A patch of leucines, alanines and a tyrosine, mixed with a few acidic side chains, poses a chemical problem for a binder. Covering nonpolar surface releases water, but any polar group buried along the way needs a new partner. Here a nanobody (VHH) faces such a site on an HTH cro/C1-type domain-containing protein from Bacteroidales.

Target sequence: MGHIEEVAARLKGLREALGLSVADVCAACGIEENKYTAYEQGTTGIPVSTAKRIAEAYGVEIMALLFGEEPKMNSYYITRKGSGETVERRDWYKYQSLAAGFSNRKMEPFLVTVQPNPTAEVHLSSHDGQEFNYVEQGVMELHIDGKIMTLNAGDTIMFDARRPHGMRSVGDKELKFVAVII

Starting nanobody: QVQLVESGGGLVQAGDSLRLSCAASGRTLSLYPMGWFRQALGKEREFVAVINRSGDSTYYTDSVKGRFTISRDNAKNTVYLQMNSLKPEDTAVYYCARSRHLRPRSNWRESDVKYWGQGTQVTVSS

A model of the two together, with the target as the first chain:
């Protein structure tokens, strides 16, 4: 069973354990029913922001939803270069958890890799909390609440994630940035 | 936006009964566990009771077990607290609460609550 299908099974299990319909979960989490149905069927991987909303609504650890086990390290957890756990992957981007094994995280650190595509449609999303980005490599075009800005390697931004936001990679190289989501 | 409005509080004598109601507005209330907290003068707000979304599982703080009964009517978006054999120690402002999470938990803390009501005063004289 692949990663997408394992997450789909866990989503279905959580919902059915509580006797909730798809409509119920979607109403509680602010998710379109057709998108949620695809996640539960295992035909589309769940975006990290959506997984966070669902995990918060159920009161479960996001890594338990994504990987099926609770993190157990409570003092420190080292992620070696290149070994971050992939939590979301598409043809043009990848999210890797940098602290999947650390218990009781109060923040979610990811390494995000995005292929150059300056003509891509920027898809906006929102979630509770705050997000901090540090651009390691490449050029990010960031859209927040109707504003468009460019971040180069070494630049950082902190923002209220409840505002609609999205980004695309507009440089010659892969965009790599650290995203900390709280 | 969820609004919770309590009613049914008042002044009663020890041994009396009261029934508190919590009317809710907003969507999806019937999807969440609901509960009651209380706060006596000069004390921290404390957990009283919780009921799961279907109404078939409840949990109570020890001091009210056997005297208080929480119930819900999802068709009316209403949660109730039937308080029997009231004692002066039950004197407090009682708050209706909606869970932050869809999953039920026993023995709530304030951090488990997303929305609070305005509170209703219950005073039990000796």
């Amino acid at each position: 069973m692949g990663h997408i299908e394992e997450v789909a099974a866990r989503l279905k299990g959580l919902r059915e354990a509580l006797g909730l319909s798809v409509a119920d979960v979607c109403a509680a989490c602010g998710i379109e029913e057709n998108k949620y149905t695809a996640y539960e069927q295992g035909t589309t991987g769940i975006p990290v922001s959506t997984a966070k909303r669902i995990a918060e609504a159920y009161g479960v650890e996001i890594m338990a939803l994504l990987f099926g086990e609770e993190p157990k390290m409570n003092s420190y957890y080292i992620t070696r270069k290149g070994s971050g756990e992939t939590v979301e992957r598409r043809d043009w981007y990848k999210y890797q958890s940098l602290a999947a094994g650390f218990s009781n995280r109060k923040m979610e650190p990811f390494l995000v890799t995005v292929q150059p595509n300056p003509t891509a449609e920027v898809h906006l999303s929102s979630h509770d909390g705050q997000e901090f980005n540090y651009v390691e490599q490449g050029v990010m075009e960031l859209h927040i609440d109707g504003k468009i800005m460019t971040l180069n390697a070494g630049d950082t931004i902190m923002f209220d994630a409840r505002r609609p936001h999205g980004m695309r990679s507009v440089g010659d190289k892969e965009l790599k940035f650290v995203a900390v989501i709280i | 936006q969820v609004q919770l409005v309590e009613s049914g509080g008042g002044l009663v004598q020890a041994g009396d009964s009261l029934r508190l109601s919590c009317a809710a507005s907003g969507r999806t209330l019937s999807l969440y566990p609901m509960g009651w907290f209380r706060q006596a003068l000069g004390k921290e707000r404390e957990f009283v009771a919780v009921i799961n979304r279907s109404g078939d599982s409840t949990y109570y703080t020890d001091s009210v077990k056997g005297r208080f009964t929480i119930s819900r009517d999802n068709a009316k978006n209403t949660v109730y607290l039937q308080m029997n054999s009231l004692k002066p120690e039950d004197t407090a402002v009682y708050y209706c609460a909606r869970s932050r999470h869809l999953r039920p938990r026993s023995n709530w803390r304030e951090s488990d609550v997303k929305y609070w009501g305005q509170g209703t005063q219950v005073t039990v004289s000796s």

All structures and changes in binding described here are a computational model's predictions, not laboratory observations. Residues are numbered sequentially along each chain, without an antibody numbering scheme. Each round mutates the working design, the best so far, and is compared with it. The first working design is the starting nanobody, which the model cannot place reliably on the target.

## Round 1: Position 102

Problem: What does Leu102→Val, in the nanobody's CDR3 loop, do?

Solution: The variant is inferior by the score and is dropped. Valine is shorter and branches closer to the backbone, but neither design has a reliable pose, so contacts cannot explain the result.

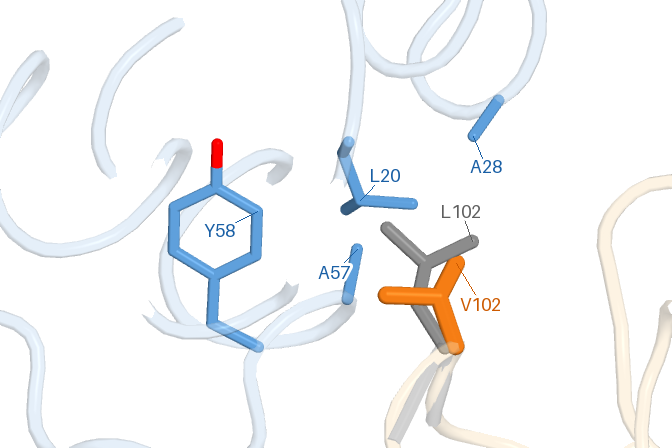
Leu102→Val near target Leu20, Ala28, Ala57 and Tyr58, with the old binder laid onto the new pose (old side chain gray, new orange, target residues blue). The close-ups each come from a single predicted structure, whose polar contacts are dashed; the text goes by what most predictions agree on, which may be fewer bonds.

## Round 2: Position 53

Problem: How does Arg53→Tyr in CDR2 fare?

Solution: Predicted binding is weaker, so arginine stays. A positive charge gives way to an aromatic ring, but the placement remains too uncertain to suggest a cause.

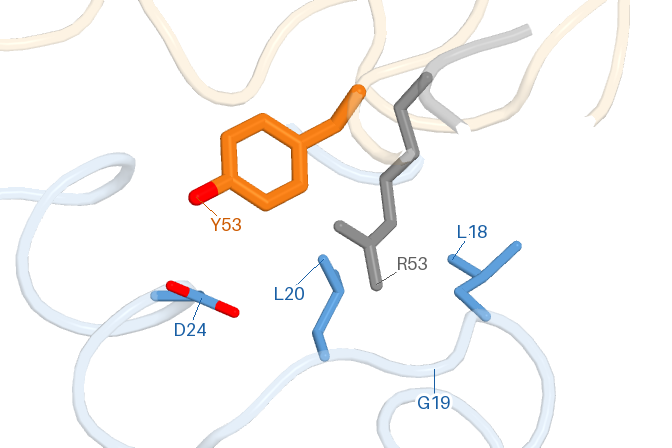
Arg53→Tyr beside target Leu18, Gly19, Leu20 and Asp24.

## Round 3: Position 100

Problem: What follows from Arg100→Ile in CDR3?

Solution: This variant is expected to be a weaker binder and is set aside. The model still finds no dependable pose from which to read an explanation.

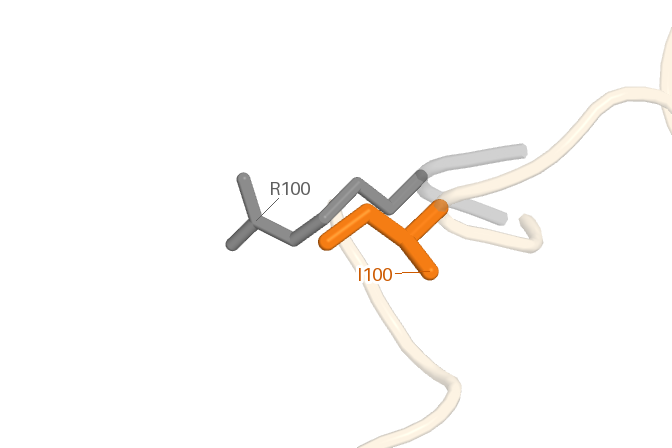
Arg100→Ile, with no target residue close enough to draw.

## Round 4: Position 103

Problem: What about the same exchange further along CDR3, Arg103→Ile?

Solution: The variant is predicted to bind more tightly and becomes the working design. A credible pose now emerges, with Ile103 resting against target Tyr58 and hydrogen-bonding to it, backbone to backbone. A nonpolar side chain probably suits this aromatic surface better than arginine, whose charge is costly to take out of water.

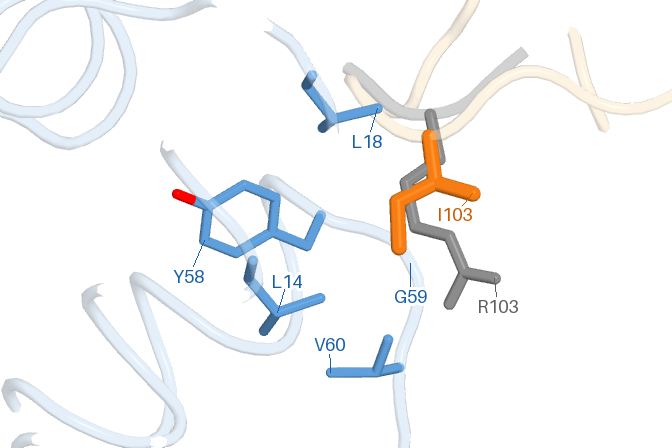
Arg103→Ile among target Leu14, Leu18, Tyr58, Gly59 and Val60.

## Round 5: Positions 29 and 53

Problem: How do Leu29→Ser in CDR1 and Arg53→His in CDR2 fare together?

Solution: Predicted binding is improved, and both mutations are carried forward. Neither residue at 29 makes lasting contact with the target. His53 keeps arginine's hydrogen bond to the target's Leu18 backbone and its packing against Leu20, but gives up the Gly19 backbone bond and the Asp24 salt bridge.

Elsewhere, nanobody Thr28 gains contact with target Ala27, while nanobody Arg105 loses a hydrogen bond to the target's Gly59 backbone. The salt bridge appears dispensable, but neither mutation can be credited alone.

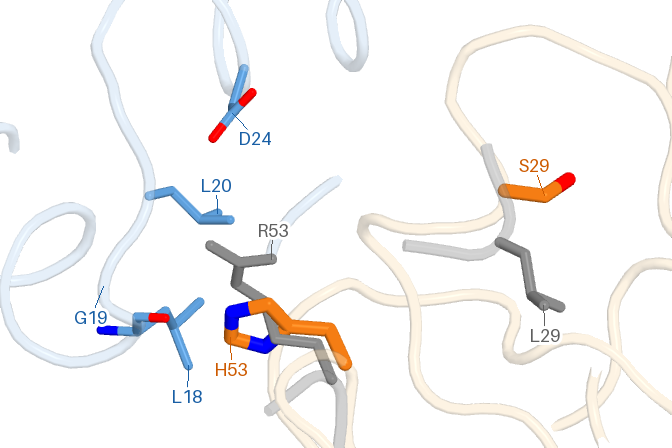
Arg53→His and Leu29→Ser, with target Leu18, Gly19, Leu20 and Asp24.

## Round 6: Positions 102 and 114

Problem: What happens with Leu102→Pro and Lys114→Leu, both in CDR3?

Solution: Predicted binding is far weaker, and the pair is rejected. Leu102 nestles against target Leu20, Ala28, Ala57 and Tyr58 and forms a backbone hydrogen bond with Ala57, whereas Lys114 has no persistent contact. The variant has no reliable pose. Proline, which restricts the backbone and lacks an amide hydrogen, is the likelier cause, though the two effects are not separated.

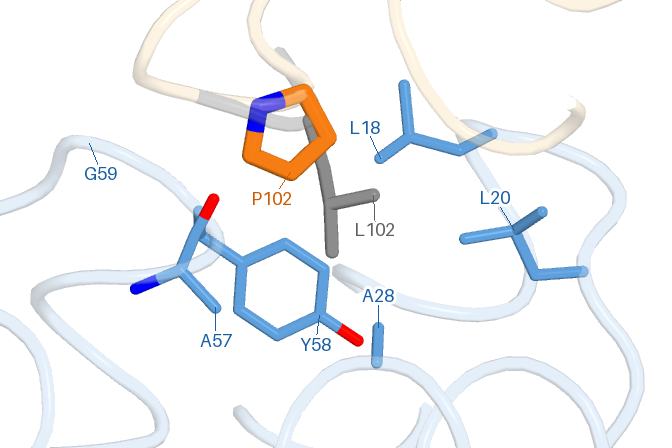
Leu102→Pro, laid onto the earlier pose, near target Leu18, Leu20, Ala28, Ala57, Tyr58 and Gly59.

## Round 7: Positions 102 and 103

Problem: What is the effect of combining Leu102→Ile with Ile103→Thr?

Solution: The variant is predicted to bind more weakly, so neither is kept. Ile102 retains the target's Ala57 and Tyr58 but trades Leu20 and Ala28 for Leu18. Thr103 still lies against Tyr58 and bonds to its backbone, though no longer main chain to main chain. Nanobody Pro104 gains packing against target Leu18, and Arg105 regains its Gly59 bond. These additions apparently cannot offset the altered shape at 102, the added polarity at 103, or both.

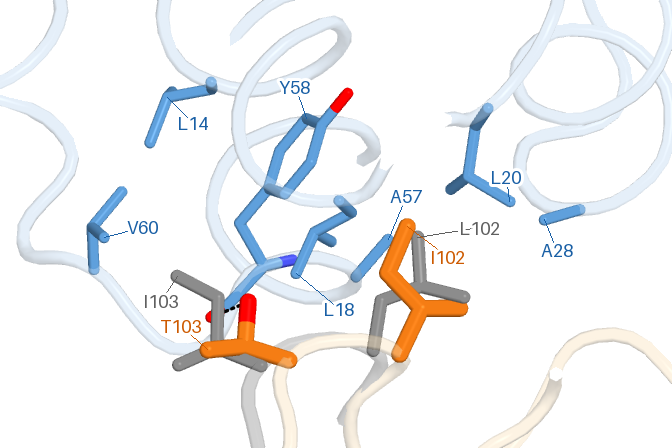
Leu102→Ile and Ile103→Thr among target Leu14, Leu18, Leu20, Ala28, Ala57, Tyr58 and Val60.

## Round 8: Positions 32 and 104

Problem: How does the design respond to Tyr32→Gly in CDR1 with Pro104→Leu in CDR3?

Solution: Predicted binding is greatly reduced, and both are discarded. Tyr32 only grazes target Ala28, as Pro104 does target Leu18, and neither replacement holds a contact. His53 also loses its Leu18 hydrogen bond, although Arg105 recovers the one to Gly59. Both mutations add flexibility, so the original residues may help shape their loops.

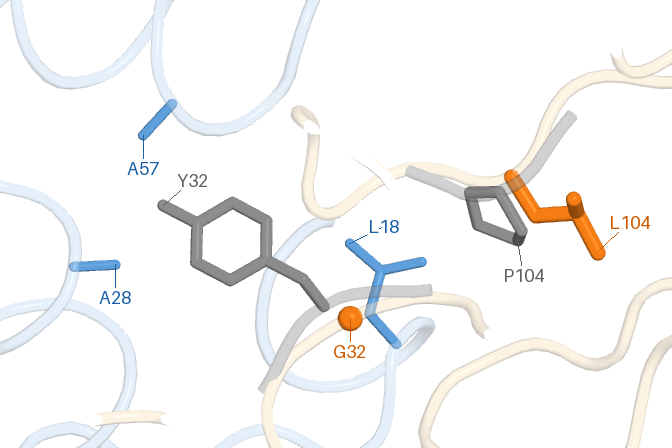
Tyr32→Gly and Pro104→Leu, with target Leu18, Ala28 and Ala57.

## Round 9: Position 102

Problem: What does Leu102→Val do in the current working design?

Solution: The variant is expected to be a much weaker binder, and leucine stays. Leucine's contacts with target Leu20, Ala28, Ala57 and Tyr58 give way to an uncertain pose. Valine is also nonpolar, but is probably too short to span this patch.

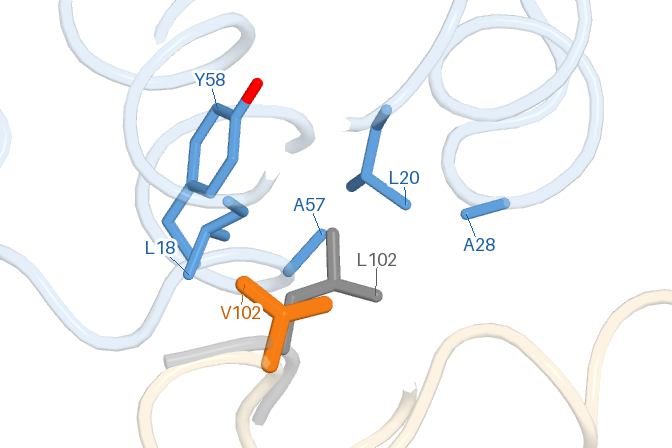
Leu102→Val, laid onto the earlier pose, near target Leu18, Leu20, Ala28, Ala57 and Tyr58.

## Round 10: Position 28

Problem: How does the nanobody fare with Thr28→Ala in CDR1?

Solution: It is inferior by the score, so threonine remains. Thr28 leans on target Ala27, and its replacement makes no lasting contact. With only a methyl group on each side, the gap is probably too wide to close.

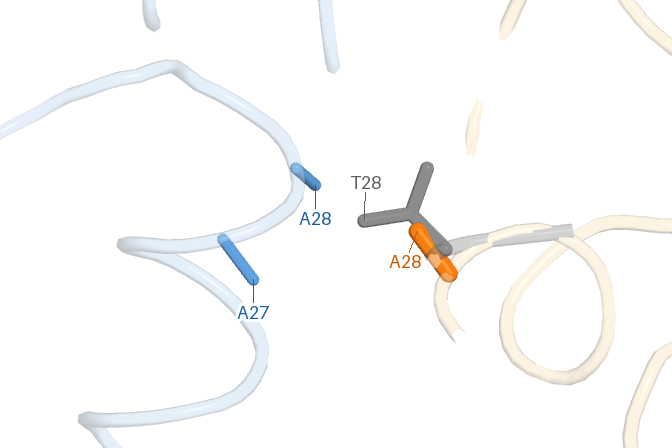
Nanobody Thr28→Ala beside target Ala27 and Ala28.

## Round 11: Positions 31 and 32

Problem: What comes of Leu31→Lys with Tyr32→Val, both in CDR1?

Solution: The variant is predicted to bind far more weakly and is dropped. Lys31 keeps leucine's packing against target Asp24, adds a salt bridge to it and reaches Leu20. However, Val32 loses tyrosine's light touch on Ala28, Thr28 leaves Ala27, and His53 loses both Leu18 and Leu20. The new salt bridge does not rescue the pair, though lysine itself may not be at fault.

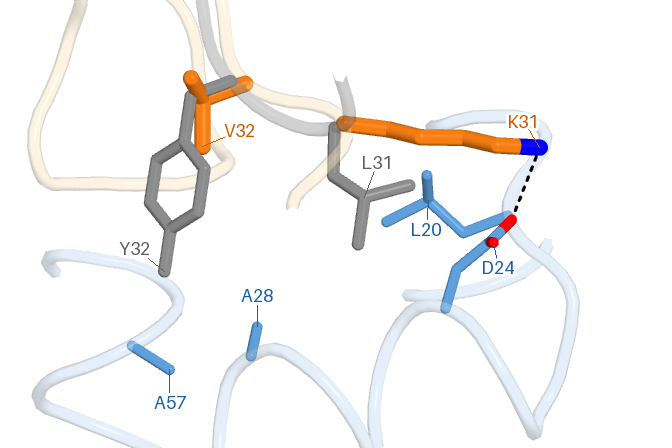
Leu31→Lys and Tyr32→Val, with target Leu20, Asp24, Ala28 and Ala57.

## Round 12: Position 102

Problem: What is the result of Leu102→Arg?

Solution: Predicted binding is much weaker, and the mutation is rejected. Leucine's packing and its backbone bond to target Ala57 are replaced by a pose the model cannot settle. A long, charged side chain probably fits poorly among the target's Leu20, Ala28, Ala57 and Tyr58.

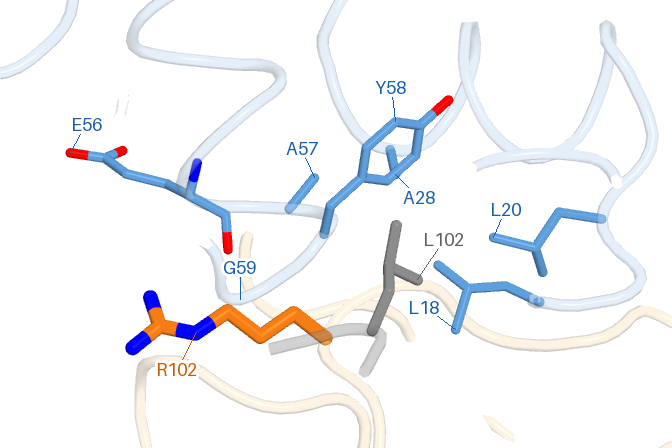
Leu102→Arg near target Leu18, Leu20, Ala28, Glu56, Ala57, Tyr58 and Gly59.

## Round 13: Position 32

Problem: What does Tyr32→Ala do on its own?

Solution: The variant is far inferior by the score and is not kept. Tyrosine merely brushes target Ala28, yet without it there is no reliable pose. That slight contact hardly explains so large an effect; the ring may also support neighboring nanobody loops.

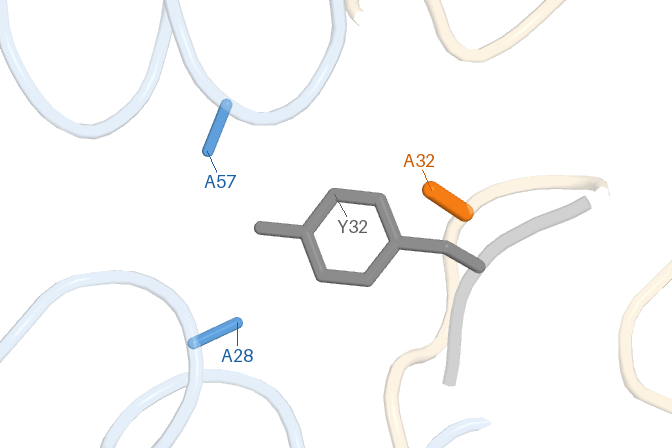
Tyr32→Ala, laid onto the earlier pose, beside target Ala28 and Ala57.

## Round 14: Position 103

Problem: How does Ile103→Met compare?

Solution: Predicted binding is essentially unchanged, and isoleucine stays. Methionine preserves the packing and backbone bond with target Tyr58 and also reaches Leu18. This position seems to accept different nonpolar shapes, and an extra contact need not bring a gain.

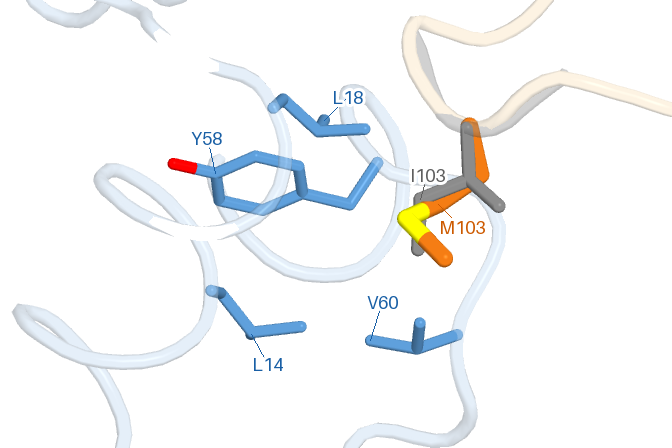
Ile103→Met among target Leu14, Leu18, Tyr58 and Val60.

## Round 15: Position 32

Problem: What follows from Tyr32→Trp?

Solution: Predicted binding is stronger, and this becomes the working design. Where tyrosine skims target Ala28, tryptophan packs against both Ala28 and Ala57. Arg105 also regains its bond to the Gly59 backbone. Small alanine side chains leave room that the larger ring probably fills, consistent with the poor showing of variants carrying glycine, valine or alanine here.

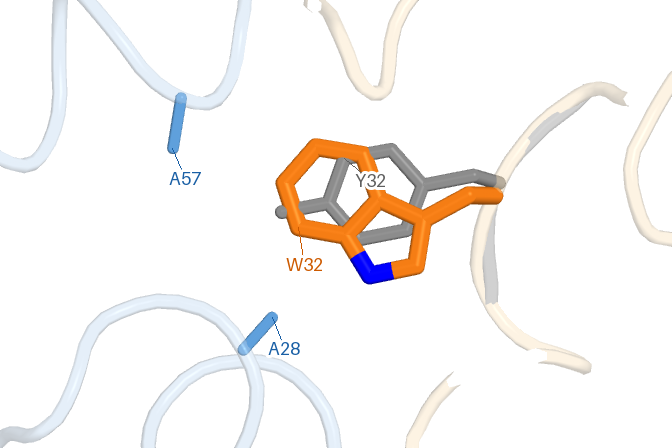
Tyr32→Trp beside target Ala28 and Ala57.

## Round 16: Position 105

Problem: What does Arg105→His in CDR3 change?

Solution: The variant is expected to be a weaker binder, so arginine is retained. Arg105 hydrogen-bonds to the target's Gly59 backbone, while histidine makes no steady contact, probably for lack of reach. The bond seems useful here, though rounds 5, 7 and 8 show that it does not decide outcomes by itself.

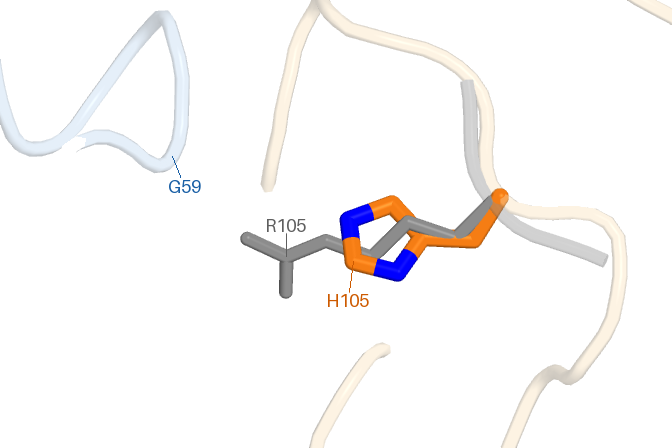
Arg105→His near target Gly59.

## Round 17: Position 109

Problem: What is the effect of reversing a CDR3 charge with Arg109→Glu?

Solution: Predicted binding is about the same, and the working design stands. Neither residue engages the target, which probably explains why the charge matters so little.

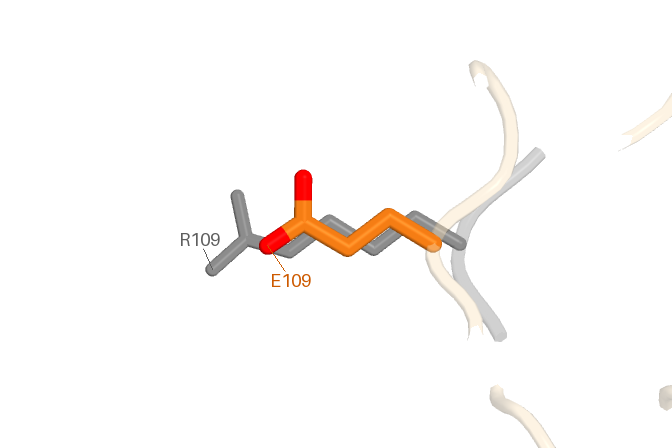
Arg109→Glu, with no target residue close enough to draw.

## Round 18: Position 102

Problem: How does Leu102→Phe fare?

Solution: Predicted binding is sharply reduced, and leucine is kept. Phenylalanine retains leucine's packing against target Ala28, Ala57 and Tyr58 and the Ala57 backbone bond, while adding Leu18, Leu20 and Cys29. But nanobody His101 and Ile103 both lose their packing against Tyr58, and the backbone bond of Ile103 goes too. The bulky ring seems to win its contacts by displacing its neighbors.

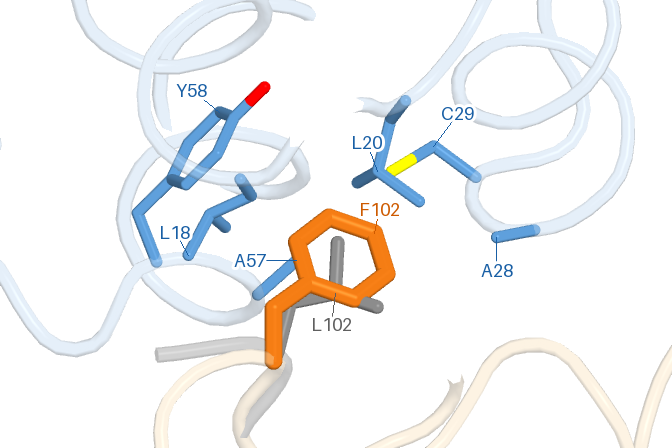
Leu102→Phe among target Leu18, Leu20, Ala28, Cys29, Ala57 and Tyr58.

## What this target wants

The best design overall comes from round 15 and carries Leu29→Ser, Tyr32→Trp, Arg53→His and Arg103→Ile. It is predicted to bind far more tightly than the starting nanobody, with moderate confidence in the modelled interface.

Final nanobody: QVQLVESGGGLVQAGDSLRLSCAASGRTSSLWPMGWFRQALGKEREFVAVINHSGDSTYYTDSVKGRFTISRDNAKNTVYLQMNSLKPEDTAVYYCARSRHLIPRSNWRESDVKYWGQGTQVTVSS

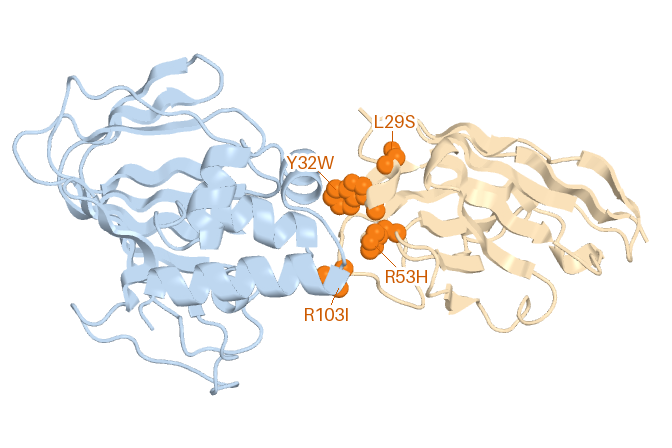
The whole final complex, with the target pale blue, the nanobody pale orange and side chains that differ from the start as orange spheres.

The predictions favor a CDR3 that pairs its backbone with target Ala57 and Tyr58 and covers the surrounding surface. That means leucine at nanobody position 102 and a nonpolar residue such as isoleucine or methionine at 103. Beside them, His101 lies against target Tyr58 and Gly59, and a long hydrogen-bond donor, Arg105, reaches the Gly59 backbone.

In CDR1, they favor a large aromatic at 32, over target Ala28 and Ala57, and threonine over alanine at 28, against Ala27. Nanobody Leu31 meets target Asp24, His53 meets Leu18 and Leu20, and Lys114 forms a salt bridge with Asp128, though none of these three is tested alone in a settled pose.

The predictions argue against small residues at 32, arginine at 103, and shorter, bulkier or charged replacements for Leu102. They also warn against gaining a salt bridge or extra packing at the expense of the contacts around it.